# A nanobody against NAD(P)H-hydrate epimerase, swap by swap

The nanobody covers a patch of a Bacillota NAD(P)H-hydrate epimerase built around a strand near the enzyme's C-terminus. The patch also takes in a helical stretch just before that strand, the first residues of the chain, and a lysine and histidine from an earlier helix. All structures here are computed, and the effect of each swap is deduced from those predictions rather than measured.

Target sequence: MHFVTGEKMRKIDKYCIENLGIPAIVLMENAALKVLKHLHTDKLKKYIIVAATGNNGGDGLAVARHLITMDKEVKVFILGSLDKTSKCFSINYNILKNMEADIQVIKNQNNINNLKKEIKKGDIVIDSIFGTGLSKSIKGEYKETIKVINKYSKHILSIDIPSGLNCDTGEIYNVCIKANETVTLQLNKKGFLNPNAKDYTGEVLIERIGMPPNIVDIF

Starting nanobody: QVQLQESGGGLVQAGGSLRLSCAASGSGFRILYMGWYRQAPGKEREFVAGIESDGDVTYADSVKGRFTISRDNAKNTVYLQMNSLKPEDTAVYYCAVTAVEPDPYYPDVERLSVYWGQGTQVTVSS

A model of the two together, with the target as the first chain:
Amino acid sequence: MHFVTGEKMRKIDKYCIENLGIPAIVLMENAALKVLKHLHTDKLKKYIIVAATGNNGGDGLAVARHLITMDKEVKVFILGSLDKTSKCFSINYNILKNMEADIQVIKNQNNINNLKKEIKKGDIVIDSIFGTGLSKSIKGEYKETIKVINKYSKHILSIDIPSGLNCDTGEIYNVCIKANETVTLQLNKKGFLNPNAKDYTGEVLIERIGMPPNIVDIF
Amino acid sequence: QVQLQESGGGLVQAGGSLRLSCAASGSGFRILYMGWYRQAPGKEREFVAGIESDGDVTYADSVKGRFTISRDNAKNTVYLQMNSLKPEDTAVYYCAVTAVEPDPYYPDVERLSVYWGQGTQVTVSS
């Protein structure tokens, strides 16, 4: 088994989509179903999803959609601009809007205070903010949101990688989600070799999302 | 389920050499990575050297050229050859193993676990 860098993971994603022709939305749907397996839906009822507007956020929105169809209480909080979203994020966002899901955009401290209130009532928070594409220090509402999640959550599950962890080194940028569990998608990330990353990843579970075997050997 | 046994530490004069070993035993896992970390009094544990299952090695800058990591796949044992030792190399050295094992509820899901040895003291006198 290989541990991959964020750059290699992006090349693998691109190859699957562009060369093999697997639609990006199909990979996202598979990812969401694999994450759902670990959300304790036989016991938990109230789910808080915190998503930025890229593909990691889109995974979280797809998870939220499934939880709603399972009659769960779901609150979605979005970080970032709805004018600058990935295509797959937009697809799932529009579905959630049509389903009249409870969605709030975090723009200011009042929205962060609302998030704090919902977290205190919730069973689990799903971290869907940053994946392998993070390359800079985390600022503003993103930083404050991560602090609130860490301080008030009963349980935190991160999709793919804890938001704020460097996927290559396992070091944090300046703030990082302290997950109880991380469901990492398809391949291990090189940063998980760092034993100190365990304080942020919690238990790491590797889920395959439908990429061909030996895909890592192409690069 | 993984048990780690470290050996090879001790007291040595500056400029000397030591060889550490760490043997992993147990069942129900595949070892992906074996590494050495060290912790001096009052300091945080720091990376020293690591070796992946495919043989790729990584060293901390402070030990490059002086330390060599290797593994014996037949014995599930990692070695750290430490040459040209300096007083600042004085620390407790910990073996770490990263392994995968099947999830007990979803056997097609793998769990990634990190196991630590008990540590072995290396003291380099001036």

Numbering runs sequentially along each chain and follows no antibody scheme. At the outset, the nanobody's CDR3 lies along target residues E203 to I206, while side chains from all three CDRs and the framework gather around target L193 and P195. Each step alters the parent sequence, meaning the best nanobody so far.

## Step 1: R to S at position 111

With R swapped to S at position 111 in CDR3, predicted affinity falls sharply. The arginine forms a salt bridge with target E203 and rests against L205. Serine is probably too short to do either, although the variant cannot be placed reliably enough to read its contacts. The parent sequence stays.

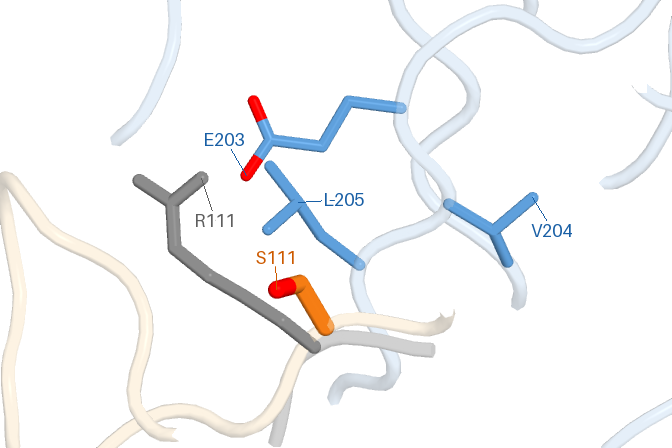
R to S at position 111, with the old side chain in gray, the new one in orange, and target E203, V204 and L205 in blue. Each close-up shows one of several predicted models, with close polar atoms joined by dashes; the text goes by what most predictions agree on, which may be fewer bonds.

## Step 2: V to G at position 109

Changing V to G at position 109, also in CDR3, is expected to hurt badly and is not kept. The valine sits against target H38 and L205, whereas the glycine variant yields no trustworthy binding arrangement. Removing the side chain plausibly costs that packing and loosens the loop.

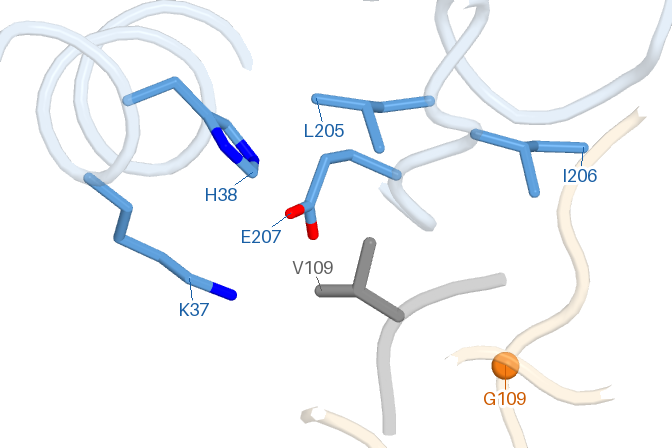
V to G at position 109, near target K37, H38 and L205.

## Step 3: D to E at position 56, V to T at position 109

The modelled interface improves with D to E at position 56 and V to T at position 109. Neither acid at 56, in CDR2, holds a steady target contact at this stage. Threonine keeps valine's branched shape and its contact with target L205, trades packing against H38 for E207, and hydrogen-bonds to K37 and E207. Binder E110 also settles against target I206. The added hydroxyl is an appealing explanation, but the swaps are not tested separately. Both enter the parent sequence.

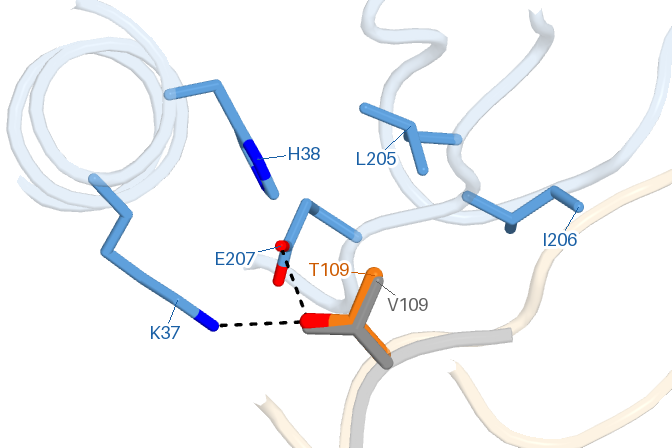
V to T at position 109, among target K37, H38, L205 and E207.

## Step 4: T to S at position 109, R to V at position 111

Combining T to S at position 109 with R to V at position 111 is far inferior by the score. Serine preserves the hydrogen bonds to target K37 and E207 but loses the packing against L205 and E207. Valine still touches target E203, without the salt bridge or the L205 contact. Either swap could be responsible, since both retreat from the same leucine, and neither is kept.

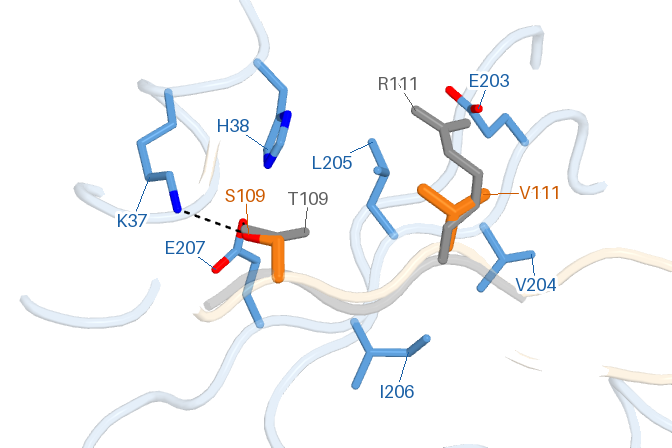
T to S at position 109 and R to V at position 111, with target K37, E203, L205 and E207.

## Step 5: Y to F at position 106

Predicted affinity is about the same after Y to F at position 106 in CDR3. The ring still lies against target K37 and H38, while the hydrogen bond to the K37 backbone disappears with the hydroxyl. That bond apparently adds little. The parent sequence retains tyrosine.

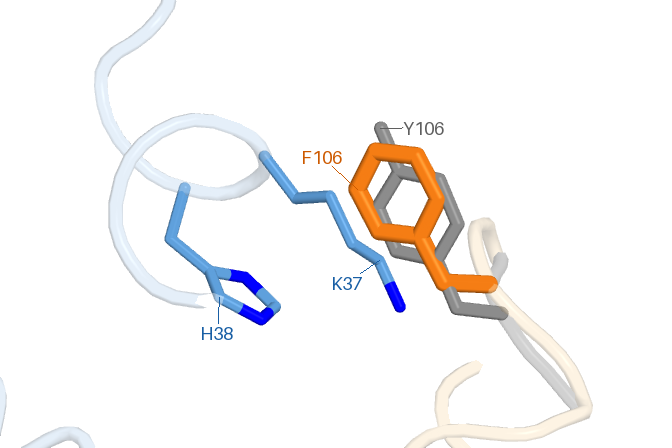
Y to F at position 106, beside target K37 and H38.

## Step 6: D to Q at position 54, L to Y at position 112

Together, D to Q at position 54 and L to Y at position 112 are predicted to diminish binding greatly, and both are dropped. In CDR2, glutamine replaces packing against target H2 with a hydrogen bond. In CDR3, tyrosine keeps leucine's contacts with target F3, F192 and V204, including the backbone pairing with V204, and adds an N188 contact and a hydrogen bond to the F192 backbone. These contacts do not explain the loss. The larger ring may fit poorly, but its effect is not isolated.

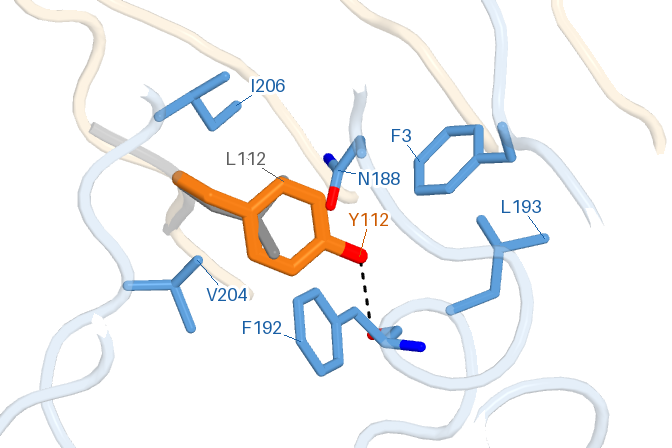
L to Y at position 112, among target F3, N188, F192 and V204.

## Step 7: R to K at position 30, T to Y at position 109

The modelled interface deteriorates severely with R to K at position 30 and T to Y at position 109. In CDR1, lysine loses arginine's packing and hydrogen bond with target M1. The tyrosine still hydrogen-bonds to target K37 and E207, but leaves L205 for H38. Although new contacts appear elsewhere, binder Y106 lets go of target K37, and binder E110 loses its backbone bond to target I206. This suggests a displaced CDR3, though either swap may contribute. The parent sequence stands.

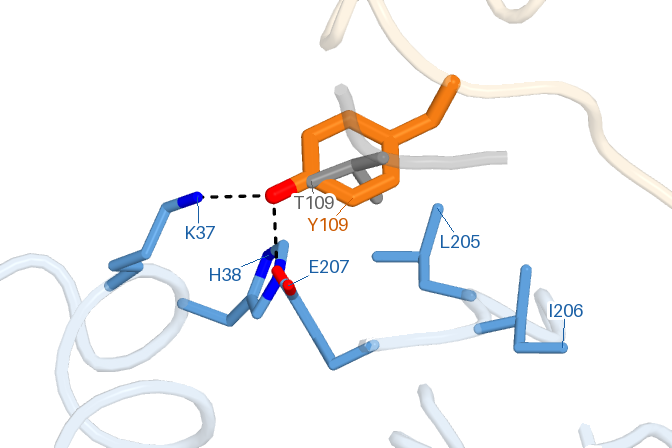
T to Y at position 109, with target K37, H38, L205 and E207.

## Step 8: T to V at position 98

The swap of T to V at position 98, near the start of CDR3, is expected to help and is carried forward. Threonine only grazes target F3, F192 and L193, whereas valine nestles against L193 and P195. Binder V114 also gains contact with target K198. A methyl in place of a hydroxyl likely suits this nonpolar surface while barely changing the residue's size.

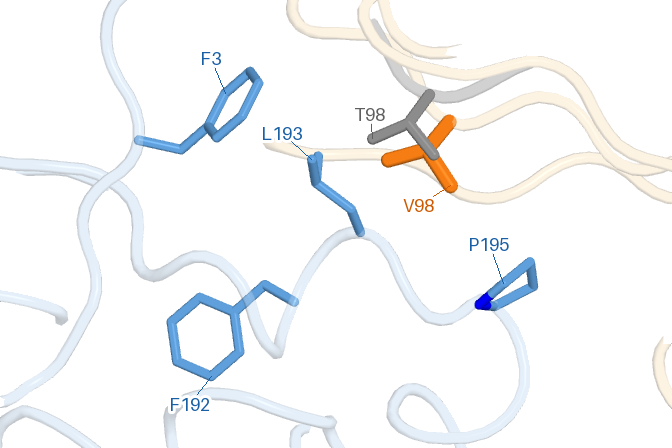
T to V at position 98, facing target F3, F192, L193 and P195.

## Step 9: T to Y at position 109

Made alone, T to Y at position 109 causes a steep fall in predicted affinity, so threonine stays. The parent's T109 ties together target K37, L205 and E207, while the variant has no dependable placement to compare. Tyrosine is therefore damaging without any swap at binder position 30, perhaps because its ring is too bulky here.

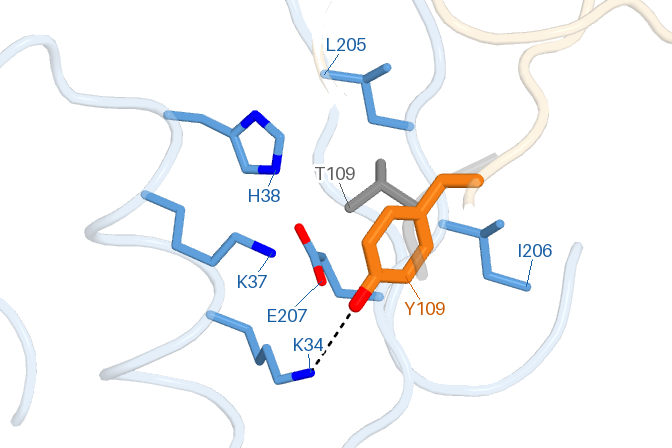
T to Y at position 109, near target K34, K37, H38, L205 and E207.

## Step 10: E to Y at position 110

Swapping E to Y at position 110 leaves the design level with the parent by the score, and it is not adopted. Both residues touch target I206 and pair with its backbone. Tyrosine also reaches target M1, and binder L112 picks up target N188, to no evident benefit. The main chain may matter more than the side chain at this position.

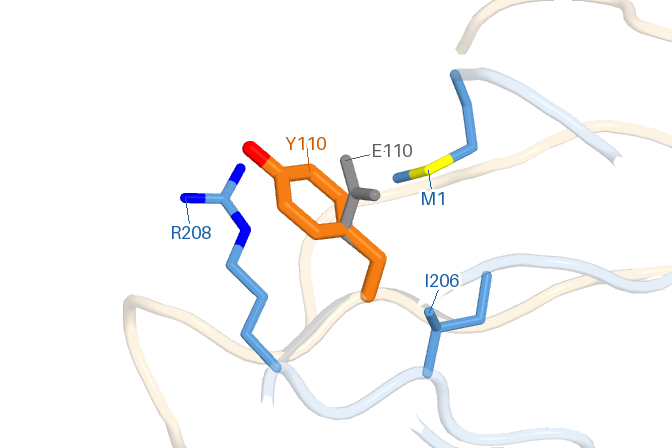
E to Y at position 110, beside target M1, I206 and R208.

## Step 11: V to Q at position 100

Little change in binding is predicted for V to Q at position 100 in CDR3. The side chain's contact moves from target M1 to I206, and binder L112 again meets target N188. One modest contact seems to substitute for another, and valine remains in the parent sequence.

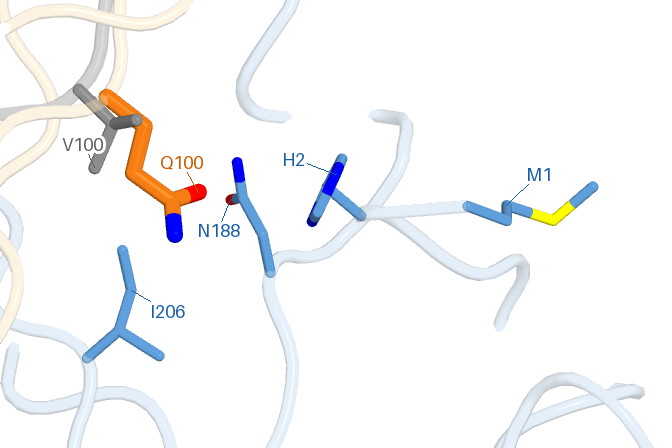
V to Q at position 100, with target M1, H2, N188 and I206.

## Step 12: E to Y at position 52

In CDR2, E to Y at position 52 is predicted to boost binding, and it joins the parent sequence. Glutamate touches target F3 and L193 and forms a salt bridge with K190. Tyrosine gives up the charge pair and lies against all three, while binder L112 gains target N188. An aromatic ring probably makes a better match for a surface of phenylalanine, leucine and the hydrocarbon stem of lysine.

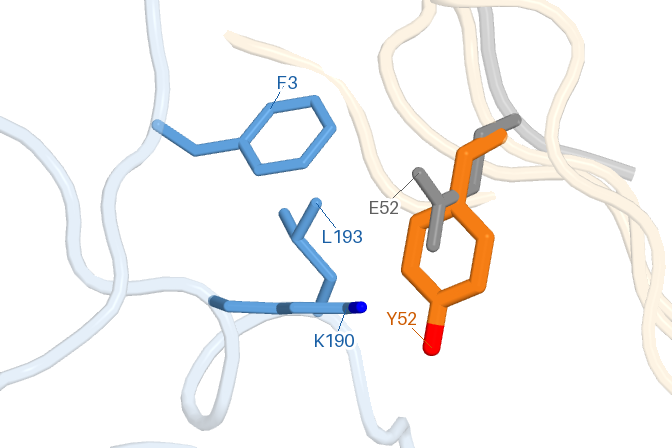
E to Y at position 52, against target F3, K190 and L193.

## Step 13: D to L at position 108

Predicted affinity holds steady with D to L at position 108 in CDR3. In the current parent, the aspartate forms a salt bridge with target R208. Leucine leans on that arginine instead, and binder L112 loses target N188. The charge pair looks replaceable, but with no gain the swap is set aside.

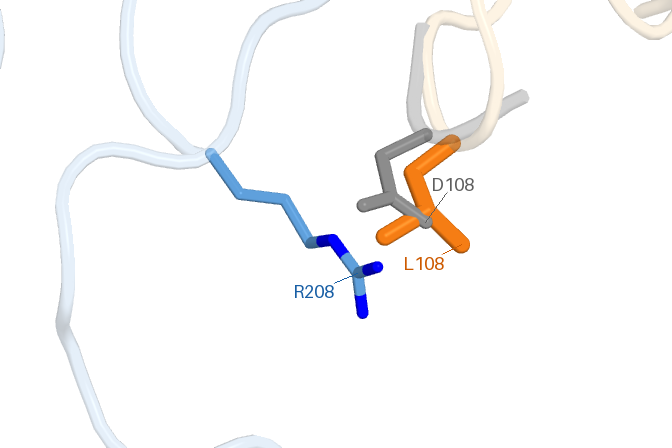
D to L at position 108, next to target R208.

## Step 14: R to K at position 111

The swap of R to K at position 111 is expected neither to help nor to hurt, so arginine stays. Lysine contacts both target E203 and L205, though without a modelled salt bridge. Set beside the serine result, this suggests that a long, positive side chain matters more than arginine's particular pairing.

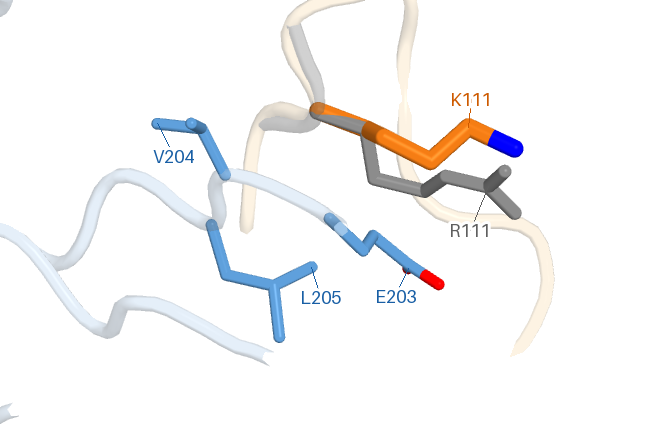
R to K at position 111, along target E203, V204 and L205.

## Step 15: Y to I at position 33

The variant with Y to I at position 33, in CDR1, is inferior by the score and is discarded. Tyrosine spans target L193 and P195, but isoleucine reaches only L193. Binder A96 also loses target P195, and binder L112 loses target N188. Hydrophobicity alone seems insufficient here without the breadth of the ring.

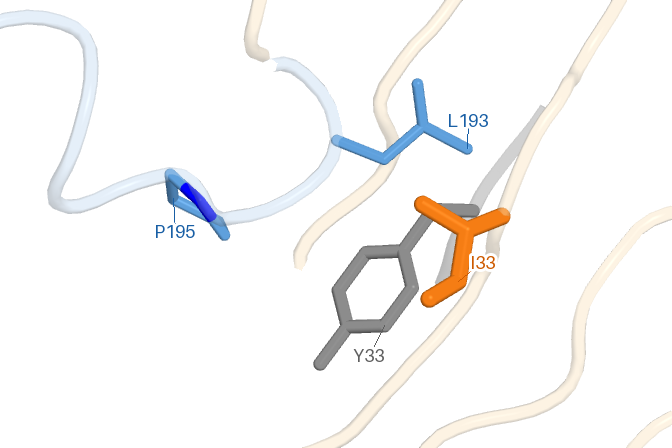
Y to I at position 33, beside target L193 and P195.

## Step 16: D to G at position 108

With D to G at position 108, predicted binding is essentially unchanged, and the parent sequence is retained. The salt bridge to target R208 vanishes, and glycine makes no lasting contact in its place. As with leucine, the result suggests that this side chain contributes little.

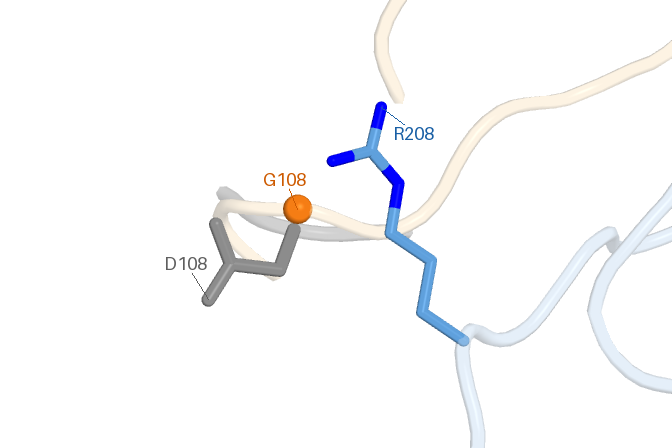
D to G at position 108, near target R208.

## The resulting design and what the target favors

The best design overall comes from step 12. It carries E to Y at position 52, D to E at position 56, T to V at position 98 and V to T at position 109. It is far superior to the start by the score, and its interface is predicted with confidence. In this complex binder E56 forms a salt bridge with target K190, although no step isolates its value.

Final nanobody: QVQLQESGGGLVQAGGSLRLSCAASGSGFRILYMGWYRQAPGKEREFVAGIYSDGEVTYADSVKGRFTISRDNAKNTVYLQMNSLKPEDTAVYYCAVVAVEPDPYYPDTERLSVYWGQGTQVTVSS

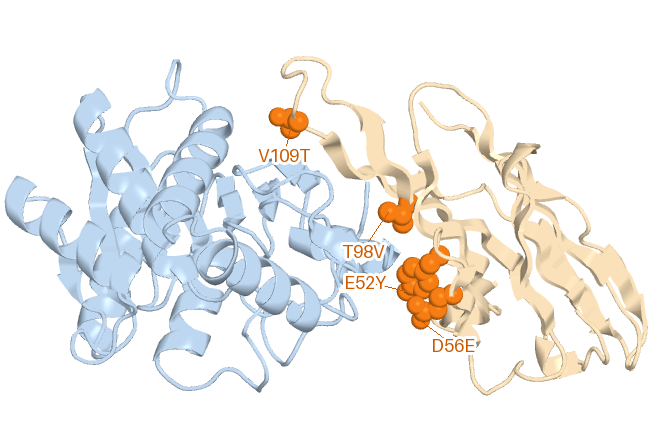
The final complex, with the target in pale blue, the binder in pale orange, and the side chains that differ from the start as orange spheres.

The predictions favor a CDR3 that pairs with the target strand through the backbones of binder positions 110 and 112, with side chains at 109 and 111 covering target L205. Position 109 does best with a compact, branched residue, and threonine also offers hydrogen bonds to target K37 and E207. Position 111 suits a long, positive residue, arginine or lysine, that reaches target E203. Leucine is the safer choice at 112, since tyrosine appears only in a pair that fares badly.

Around target F3, L193 and P195, the predictions favor nonpolar and aromatic cover: valine at binder position 98 and tyrosines at 33 and 52, alongside framework Y37 and W116. Binder positions 100, 106, 108 and 110 tolerate the alternatives tried. The swaps to avoid are glycine or a bulky ring at 109, a short side chain at 111, and loss of the ring at 33.